Antibody Fv binding to an ArsR/SmtB family transcription factor

The starting design is an antibody Fv that sits against the helices and neighbouring loops of a metalloregulator ArsR/SmtB family transcription factor from the Bacillus amyloliquefaciens group. All structures here are predicted, and every shift in binding is a model's assessment of them rather than a measurement.

Target: MEKAEINHIIDFLKLLSDKSKFKILILLSHKKMYANEIAEQLNLTNATISHHMRILTLQGLVESTRNQNKTYYYLNSSKFDSLLNGLLKKFKAVPGLDGDE

Starting design: VH: DVQLQESGPSLVKPSQTLSLTCSVTGDSISLPRWSWIRKFPGNRLEYMGFVSVLVGPLYNPSLKSRISITRDTSKNQYYLDLNSVTTEDTATYYCANGSRAYWGQGTLVTVSA VL: DIVLTQSPATLSVTPGNSVSLSCRASQSISDNLHWYQQKSHESPRLLIKYADIRESGIPSRFSGSGSGTDFTLSINSVETEDFGMYFCQQSNSQPYTFGGGTKLEIK

Backbone model:
């Protein structure tokens, strides 16, 4: 039952272990951002940001919208919060490791 | 709304260290970067550098090892230290946030014997 | 360092008329170009970011255009409060650099 949930949490942690992806998610937790603003704030190239955004979008953590010729990114807050809460619950809800309930 | 205000001495002697403080009040924008910019006589603007929690500080190479930009988040303050000043460092100094949407009022620092 | 050349150095205009200010970069900077206004005794004010995004609270008479090396700030129907200095600034490469400015003055 919960093996699939743990695997999703592990995949999430693997994404967070990348320094650039971690910093991108920090920025987007505060506001929606134009791609070139993210690149400026992280002192990375536009191509590097585009690469990370493709991966984060594929994993469902980030979504995009176009406004004129500019691509804006924003956090999928519900999925991000669900993964974080799921992680917290696993650490709190394992009393069997200290003894049965 | 964010407000920034520079403070520090208005007169500094050559070879001394120029030290300025930027105090931030109001609803802060959660951008990780804070910058110092100066305006020389004659309307020339120079980006001096920034401090950032995400990428570390980065300084204009023209200032080399003379510059240090630091922060104290418990006080919502950001600091500029510029060592070994000369009369060519006479300028109005501004602090600004990472997007440069918010600027302090500016403080004129004169370097004179 | 990327050099930004602003032209003209001074632009005289009668209020109500429209003007365009030029900024040219020494190499391509994509759309990483920002425009500031600075009136006498005031700090710079961000008008346009990333070539054509108007900053919140900036009147719609201000607009920006361009990409690569050639950029334009347009002010439609100039108002008396618009007179002052205008600077462009690039964020494509460190160190960030500013243009020399254009003074907008009453004709």
């Amino acid at each position: 039952m919960e093996k699939a949930e743990i695997n999703h949490i592990i995949d999430f942690l693997k994404l967070l272990s990348d320094k650039s992806k971690f910093k991108i998610l920090i920025l987007l937790s505060h506001k929606k951002m134009y791609a070139n603003e993210i690149a400026e704030q992280l002192n990375l190239t536009n191509a590097t940001i585009s690469h990370h955004m493709r991966i984060l979008t594929l994993q469902g953590l980030v979504e995009s919208t176009r406004n004129q010729n500019k691509t804006y990114y924003y956090l999928n807050s519900s999925k991000f919060d669900s993964l974080l809460n799921g992680l917290l619950k696993k650490f709190k809800a394992v009393p069997g490791l200290d003894g049965d309930e | 709304d964010v407000q920034l205000q520079e403070s520090g001495p208005s007169l500094v002697k050559p070879s001394q260290t120029l030290s300025l403080t930027c105090s931030v009040t109001g609803d802060s924008i959660s951008l990780p970067r804070w910058s110092w910019i100066r305006k020389f006589p004659g309307n020339r603007l120079e980006y001096m550098g920034f401090v950032s929690v995400l990428v570390g500080p980065l300084y204009n190479p023209s200032l080399k090892s003379r510059i240090s930009i630091t922060r104290d988040t418990s006080k919502n303050q950001y600091y500029l230290d510029l060592n070994s000043v000369t009369t060519e460092d006479t300028a109005t100094y501004y602090c600004a946030n990472g997007s440069r949407a918010y600027w302090g009022q500016g403080t004129l620092v004169t370097v004179s014997a | 360092d990327i050099v930004l050349t602003q032209s003209p150095a001074t632009l005289s205009v009668t209020p109500g008329n429209s003007v365009s200010l030029s900024c040219r970069a020494s190499q391509s900077i994509s759309d990483n170009l920002h425009w500031y206004q600075q009136k006498s005794h005031e700090s710079p004010r961000l008008l346009i970011k990333y070539a054509d995004i108007r900053e919140s609270g900036i009147p719609s008479r201000f607009s920006g255009s361009g990409s690569g090396t050639d950029f334009t700030l347009s002010i439609n129907s100039v108002e008396t409060e618009d007179f002052g200095m205008y600077f462009c600034q690039q964020s494509n490469s460190q160190p960030y650099t500013f243009g020399g400015g254009t003074k907008l003055e009453i004709k």

Numbering is sequential along each chain. Binder residues are marked VH or VL, and unmarked residues belong to the target. VH L54 lies against K23, L27 and L42, while VH R33, VH G98 and VH R100 engage E40 and Q41. VL Y50 covers Y34, N36 and E37, and VL D31 and VL D52 pair with K70. Each step is compared with the reference, the best design so far.

The first step makes VH L31→Y in CDR-H1 and VH S99→Y in CDR-H3, and predicted binding is improved. The leucine had no lasting contact, and the serine only grazed E37 and Q41. Now VH Y31 rests against I26 and H30, and VH Y99 against K31, M33 and Q41. The broad rings probably cover surface that was left open, though their shares cannot be separated. Both enter the reference.

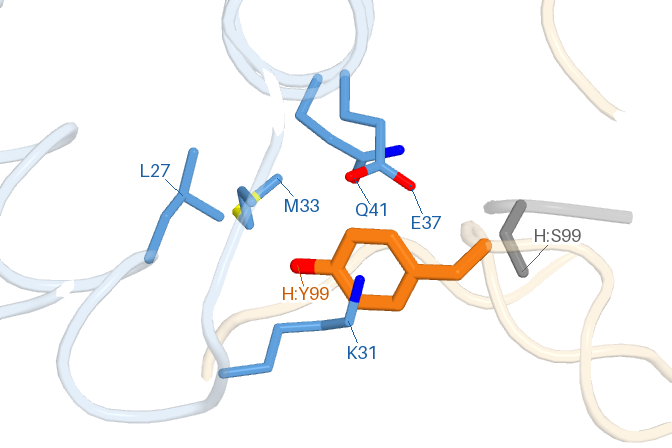
VH S99→Y near target K31, M33 and Q41, with the old side chain gray, the new one orange and the target blue. The close-ups each come from a single predicted structure, whose polar contacts are dashed; only those that persist from model to model count as bonds in the text.

With VH R33→L (CDR-H1), VH V55→T (CDR-H2) and VL Y50→T (CDR-L2), the design ranks far worse. The arginine bonded to E40 and N43, the valine touched L42, and the tyrosine hydrogen-bonded to E40. The variant cannot be placed reliably, so its contacts are unknown, but losing two partners of E40 is a plausible cause.

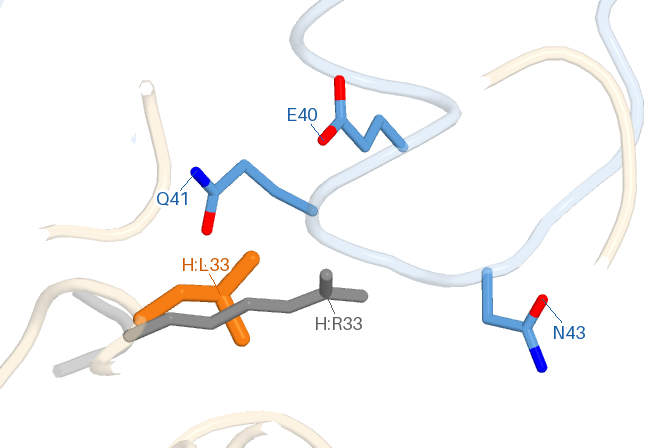
VH R33→L with target E40, Q41 and N43.

VH Y31→N with VL Y50→F brings a large predicted loss. The asparagine trades contact with I26 and H30 for a hydrogen bond to K31. The phenylalanine stays against N36 and E37 but lacks the hydroxyl that bonded to E40. Either the lost ring or the lost hydroxyl could be responsible.

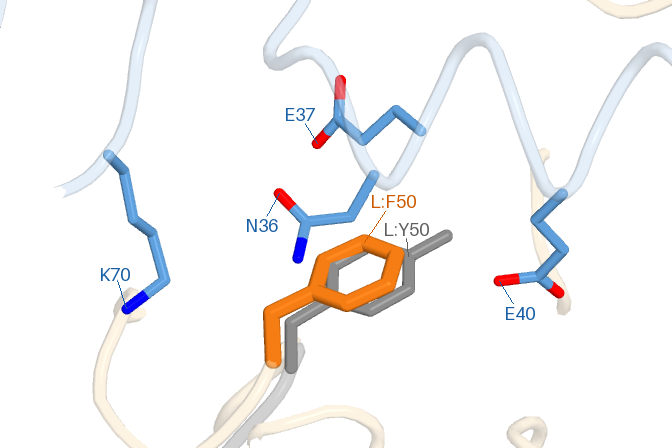
VL Y50→F beside target N36, E37, E40 and K70.

Computed binding goes down sharply with VH G98→N and VH Y99→R, both in CDR-H3. The asparagine touches Q41 but loses the glycine's backbone hydrogen bond to it. The arginine gives up the ring's contacts and forms a salt bridge with E37, while bringing its positive charge close to K31. The bridge apparently does not offset what the pair disturbs.

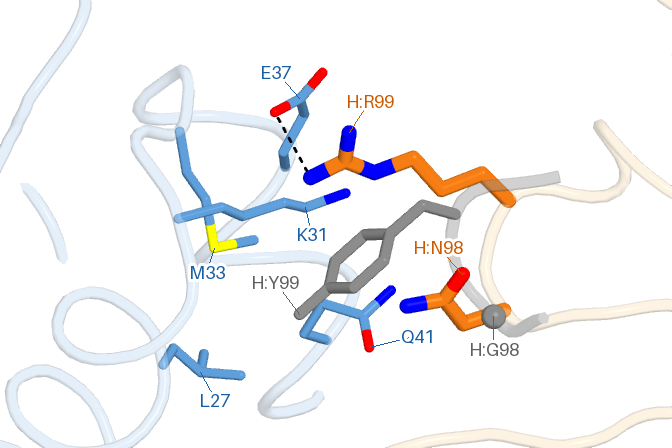
VH Y99→R and VH G98→N near target K31, M33, E37 and Q41.

The combination of VH Y31→F, VH Y99→G and VH R100→S is predicted to bind more weakly. Phenylalanine keeps I26 and H30 and adds L27, so the cost more likely lies in CDR-H3. There, glycine leaves K31 and M33 uncovered, and serine cannot replace the salt bridge to E40.

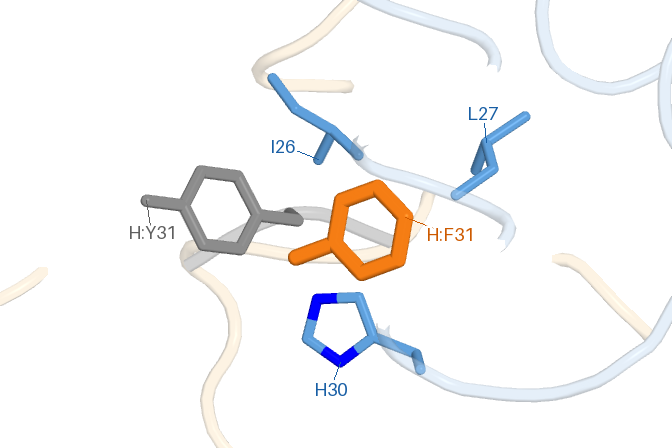
VH Y31→F with target I26, L27 and H30.

Next come VH R33→K, VH V53→E (CDR-H2) and VL R54→L (CDR-L2), which give a predicted gain. Lysine keeps the hydrogen bonds to N43 and the E40 backbone, loses the E40 salt bridge, and bonds to Q41 through its own backbone. VH position 53 stays clear of the target, and VL position 54 keeps its backbone bond to Q68. The contacts offer no clear explanation. All three changes are carried forward.

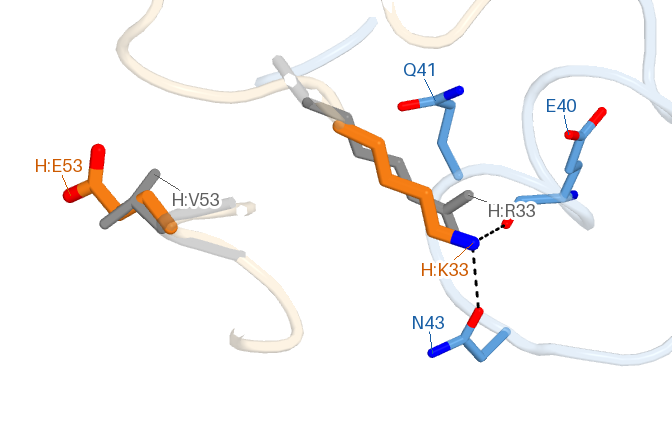
VH R33→K and VH V53→E, with target E40, Q41 and N43.

After VH S30→T and VH P32→I in CDR-H1, VH L58→G in CDR-H2 and VL S30→G in CDR-L1, computed binding goes up. Isoleucine settles against Q41, which proline only brushed, while VH Y31 slips off I26. The other changed positions make no lasting contact before or after. Closer packing at Q41 may help, but no variant isolates it. This design becomes the reference.

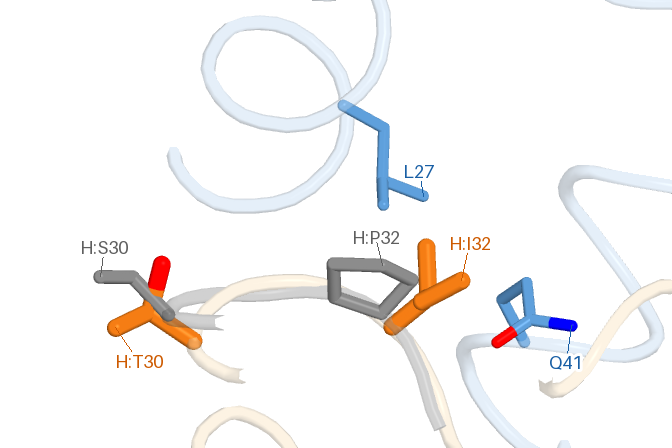
VH P32→I and VH S30→T, with target L27 and Q41.

VL K49→N in the framework and VL I53→K in CDR-L2 leave predicted binding essentially unchanged. Asparagine loses Y34 and the salt bridge to E37, and the new lysine leaves Y34 and K70 to skim Y72. VL D31 picks up Y34, which may compensate. The reference stays.

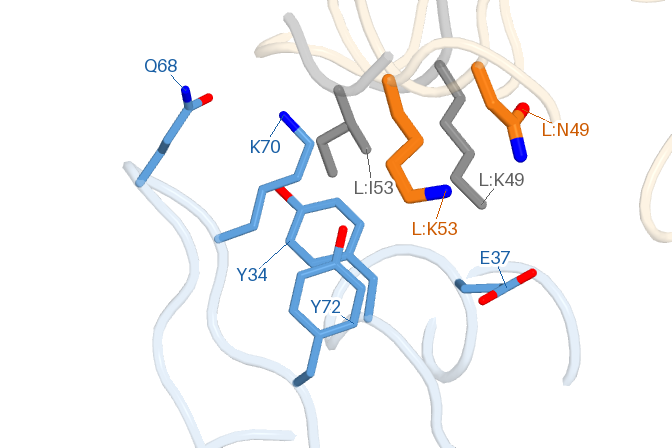
VL I53→K and VL K49→N near target Y34, E37, K70 and Y72.

A variant with VH Y31→R, VH Y99→R and VL K49→Q ranks about level and is not adopted. VH R31 lies along I26 and H30, suggesting that a long side chain can stand in for a ring. VH R99 touches E37 and again approaches the like-charged K31, while the glutamine loses the E37 salt bridge. Since arginine at VH 99 is tolerated here, it is unlikely to explain the earlier large loss alone.

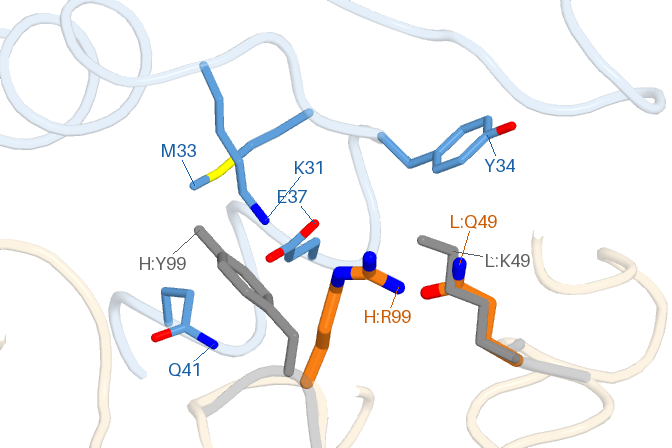
VH Y99→R and VL K49→Q near target K31, M33, Y34 and E37.

Predicted binding is reduced by VH T30→S, VH K33→H and VH E53→Y. Histidine still bonds to Q41 and N43 but no longer to the E40 backbone, and the other two positions remain off the target. A flexible, positive lysine may suit this acidic edge better than a shorter, mostly neutral ring.

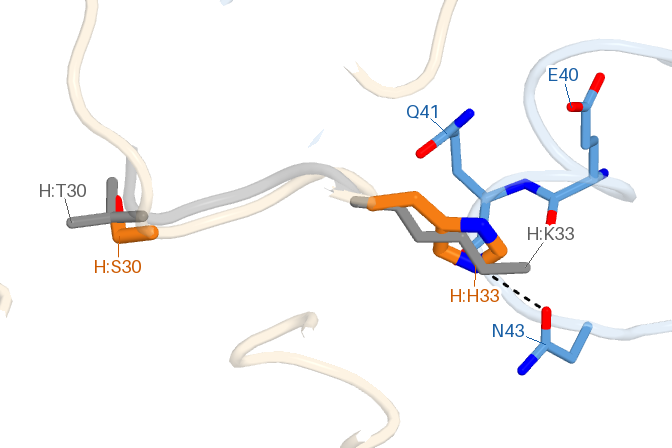
VH K33→H and VH T30→S, with target E40, Q41 and N43.

Together, VH R100→Y, VL Y50→K, VL D52→W and VL S91→H (CDR-L3) rank much worse. The tyrosine loses the E40 salt bridge, and the lysine retains only N36. Tryptophan spreads over Q68, N69 and K70 in place of a salt bridge to K70, while histidine, like serine, hardly reaches E40. Added bulk seems a poor exchange for paired charges, even though VH K33 now bridges to E40.

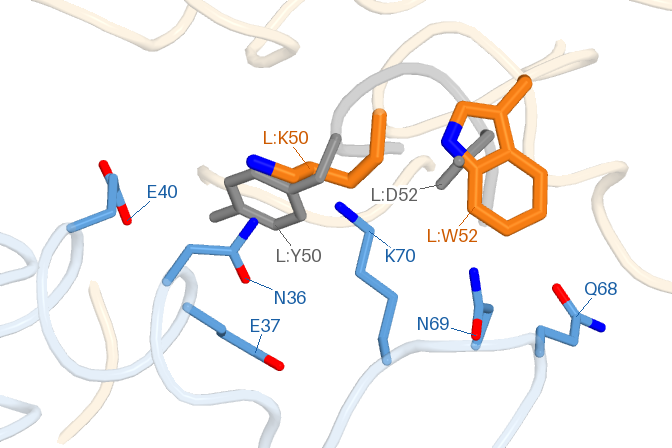
VL Y50→K and VL D52→W near target N36, E40, Q68 and K70.

VH F50→D (CDR-H2) with VH R100→S is predicted to bind far more weakly. The phenylalanine only brushed N43, and neither replacement holds the target. E40 loses its salt bridge and its hydrogen bond from VL Y96. Every variant replacing VH R100 ranks worse, although the aspartate may also unsettle the Fv's own packing.

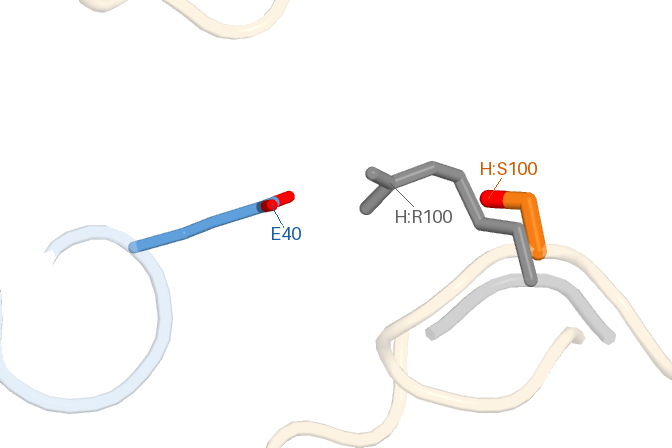
VH R100→S with target E40.

A large predicted loss follows VH I32→E, VH G58→V, VH A101→G (CDR-H3) and VL N32→D (CDR-L1). Glutamate keeps Q41 and gains a salt bridge to K31, while the other changed positions have little or no contact. However, VH Y99 leaves K31 and M33, VH G98 loses its bond to Q41, and VH R100 comes near K31. A displaced CDR-H3 may outweigh the new charge pair.

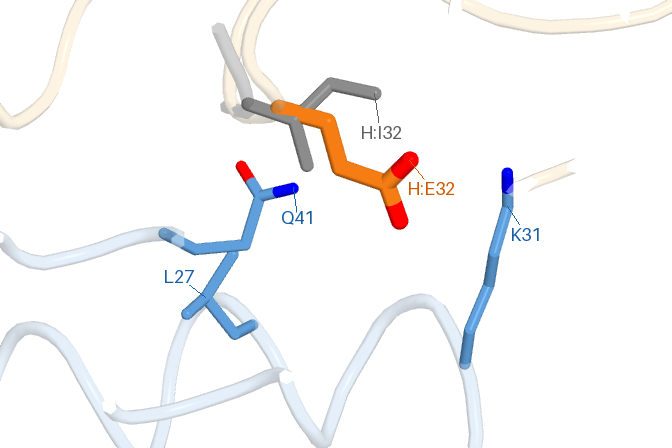
VH I32→E near target K31 and Q41.

With VH G98→L and VL Y96→K (CDR-L3), computed binding holds roughly steady. The old bonds to Q41 and E40 disappear, and neither new residue engages the target. VH R100 also loses its salt bridge, but VH Y99 moves from K31 and M33 to hydrogen-bond with E40, perhaps making up the difference. The reference is retained.

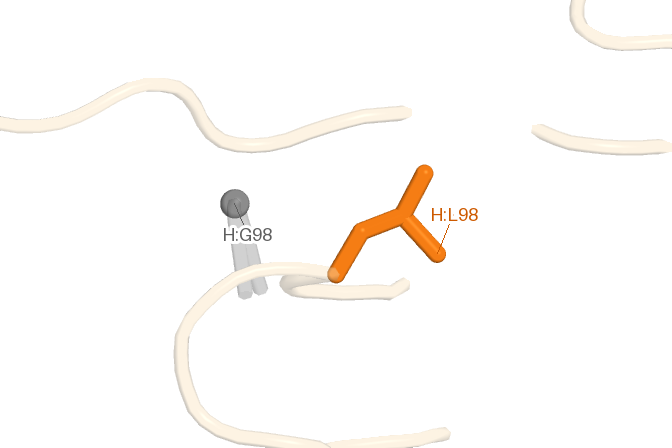
VH G98→L, with the old binder laid onto the new pose and no target residue close enough to draw.

Predicted binding is greatly reduced with VH L54→E (CDR-H2) and VL S91→E, and the model finds no dependable placement. The leucine lay against K23, L27 and L42, and the serine just reached E40. In that pose, one glutamate would face a largely hydrophobic patch and the other a like charge, either of which could be costly.

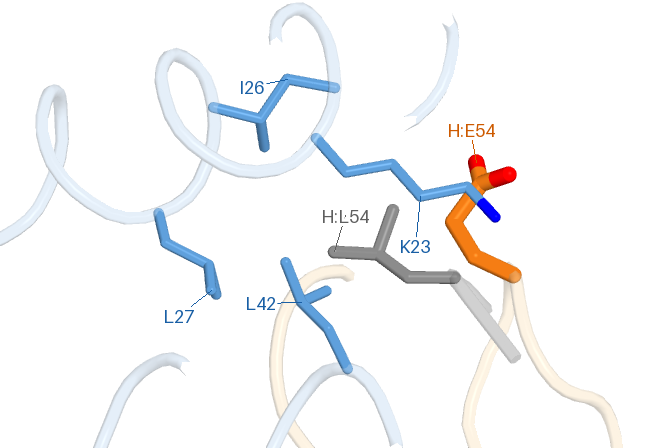
VH L54→E, laid onto the earlier design's pose, with target K23, I26, L27 and L42.

The best design is the reference from the seventh step, which ranks far better than the start. It carries VH S30→T, VH L31→Y, VH P32→I, VH R33→K, VH V53→E, VH L58→G, VH S99→Y, VL S30→G and VL R54→L.

Final design: VH: DVQLQESGPSLVKPSQTLSLTCSVTGDSITYIKWSWIRKFPGNRLEYMGFVSELVGPGYNPSLKSRISITRDTSKNQYYLDLNSVTTEDTATYYCANGYRAYWGQGTLVTVSA VL: DIVLTQSPATLSVTPGNSVSLSCRASQSIGDNLHWYQQKSHESPRLLIKYADILESGIPSRFSGSGSGTDFTLSINSVETEDFGMYFCQQSNSQPYTFGGGTKLEIK

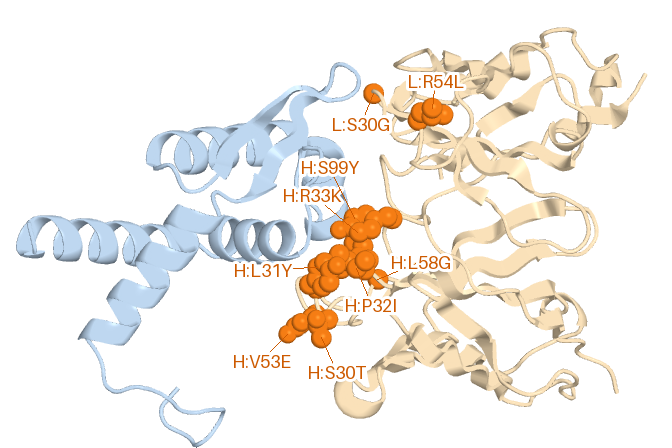
The whole final complex, with the target pale blue, the binder pale orange and side chains that differ from the start as orange spheres.

Because changes come in groups, preferences at single positions remain inferences. The predictions favor positive charges and hydrogen-bond donors around E40, Q41 and N43, supplied by VH K33, VH R100 and the hydroxyl of VL Y50. They also favor a large side chain at VH 31 against H30, tyrosine at VH 99 over K31 and M33, and nonpolar residues at VH 32 against Q41 and at VH 54 and 55 against L42. Acidic VL D31 and VL D52 complement K70, while VL 49, 53 and 96 appear more tolerant. Avoid stripping E40 of its partners, placing acids beside it or against L27 and L42, and trading established packing for a new salt bridge at K31.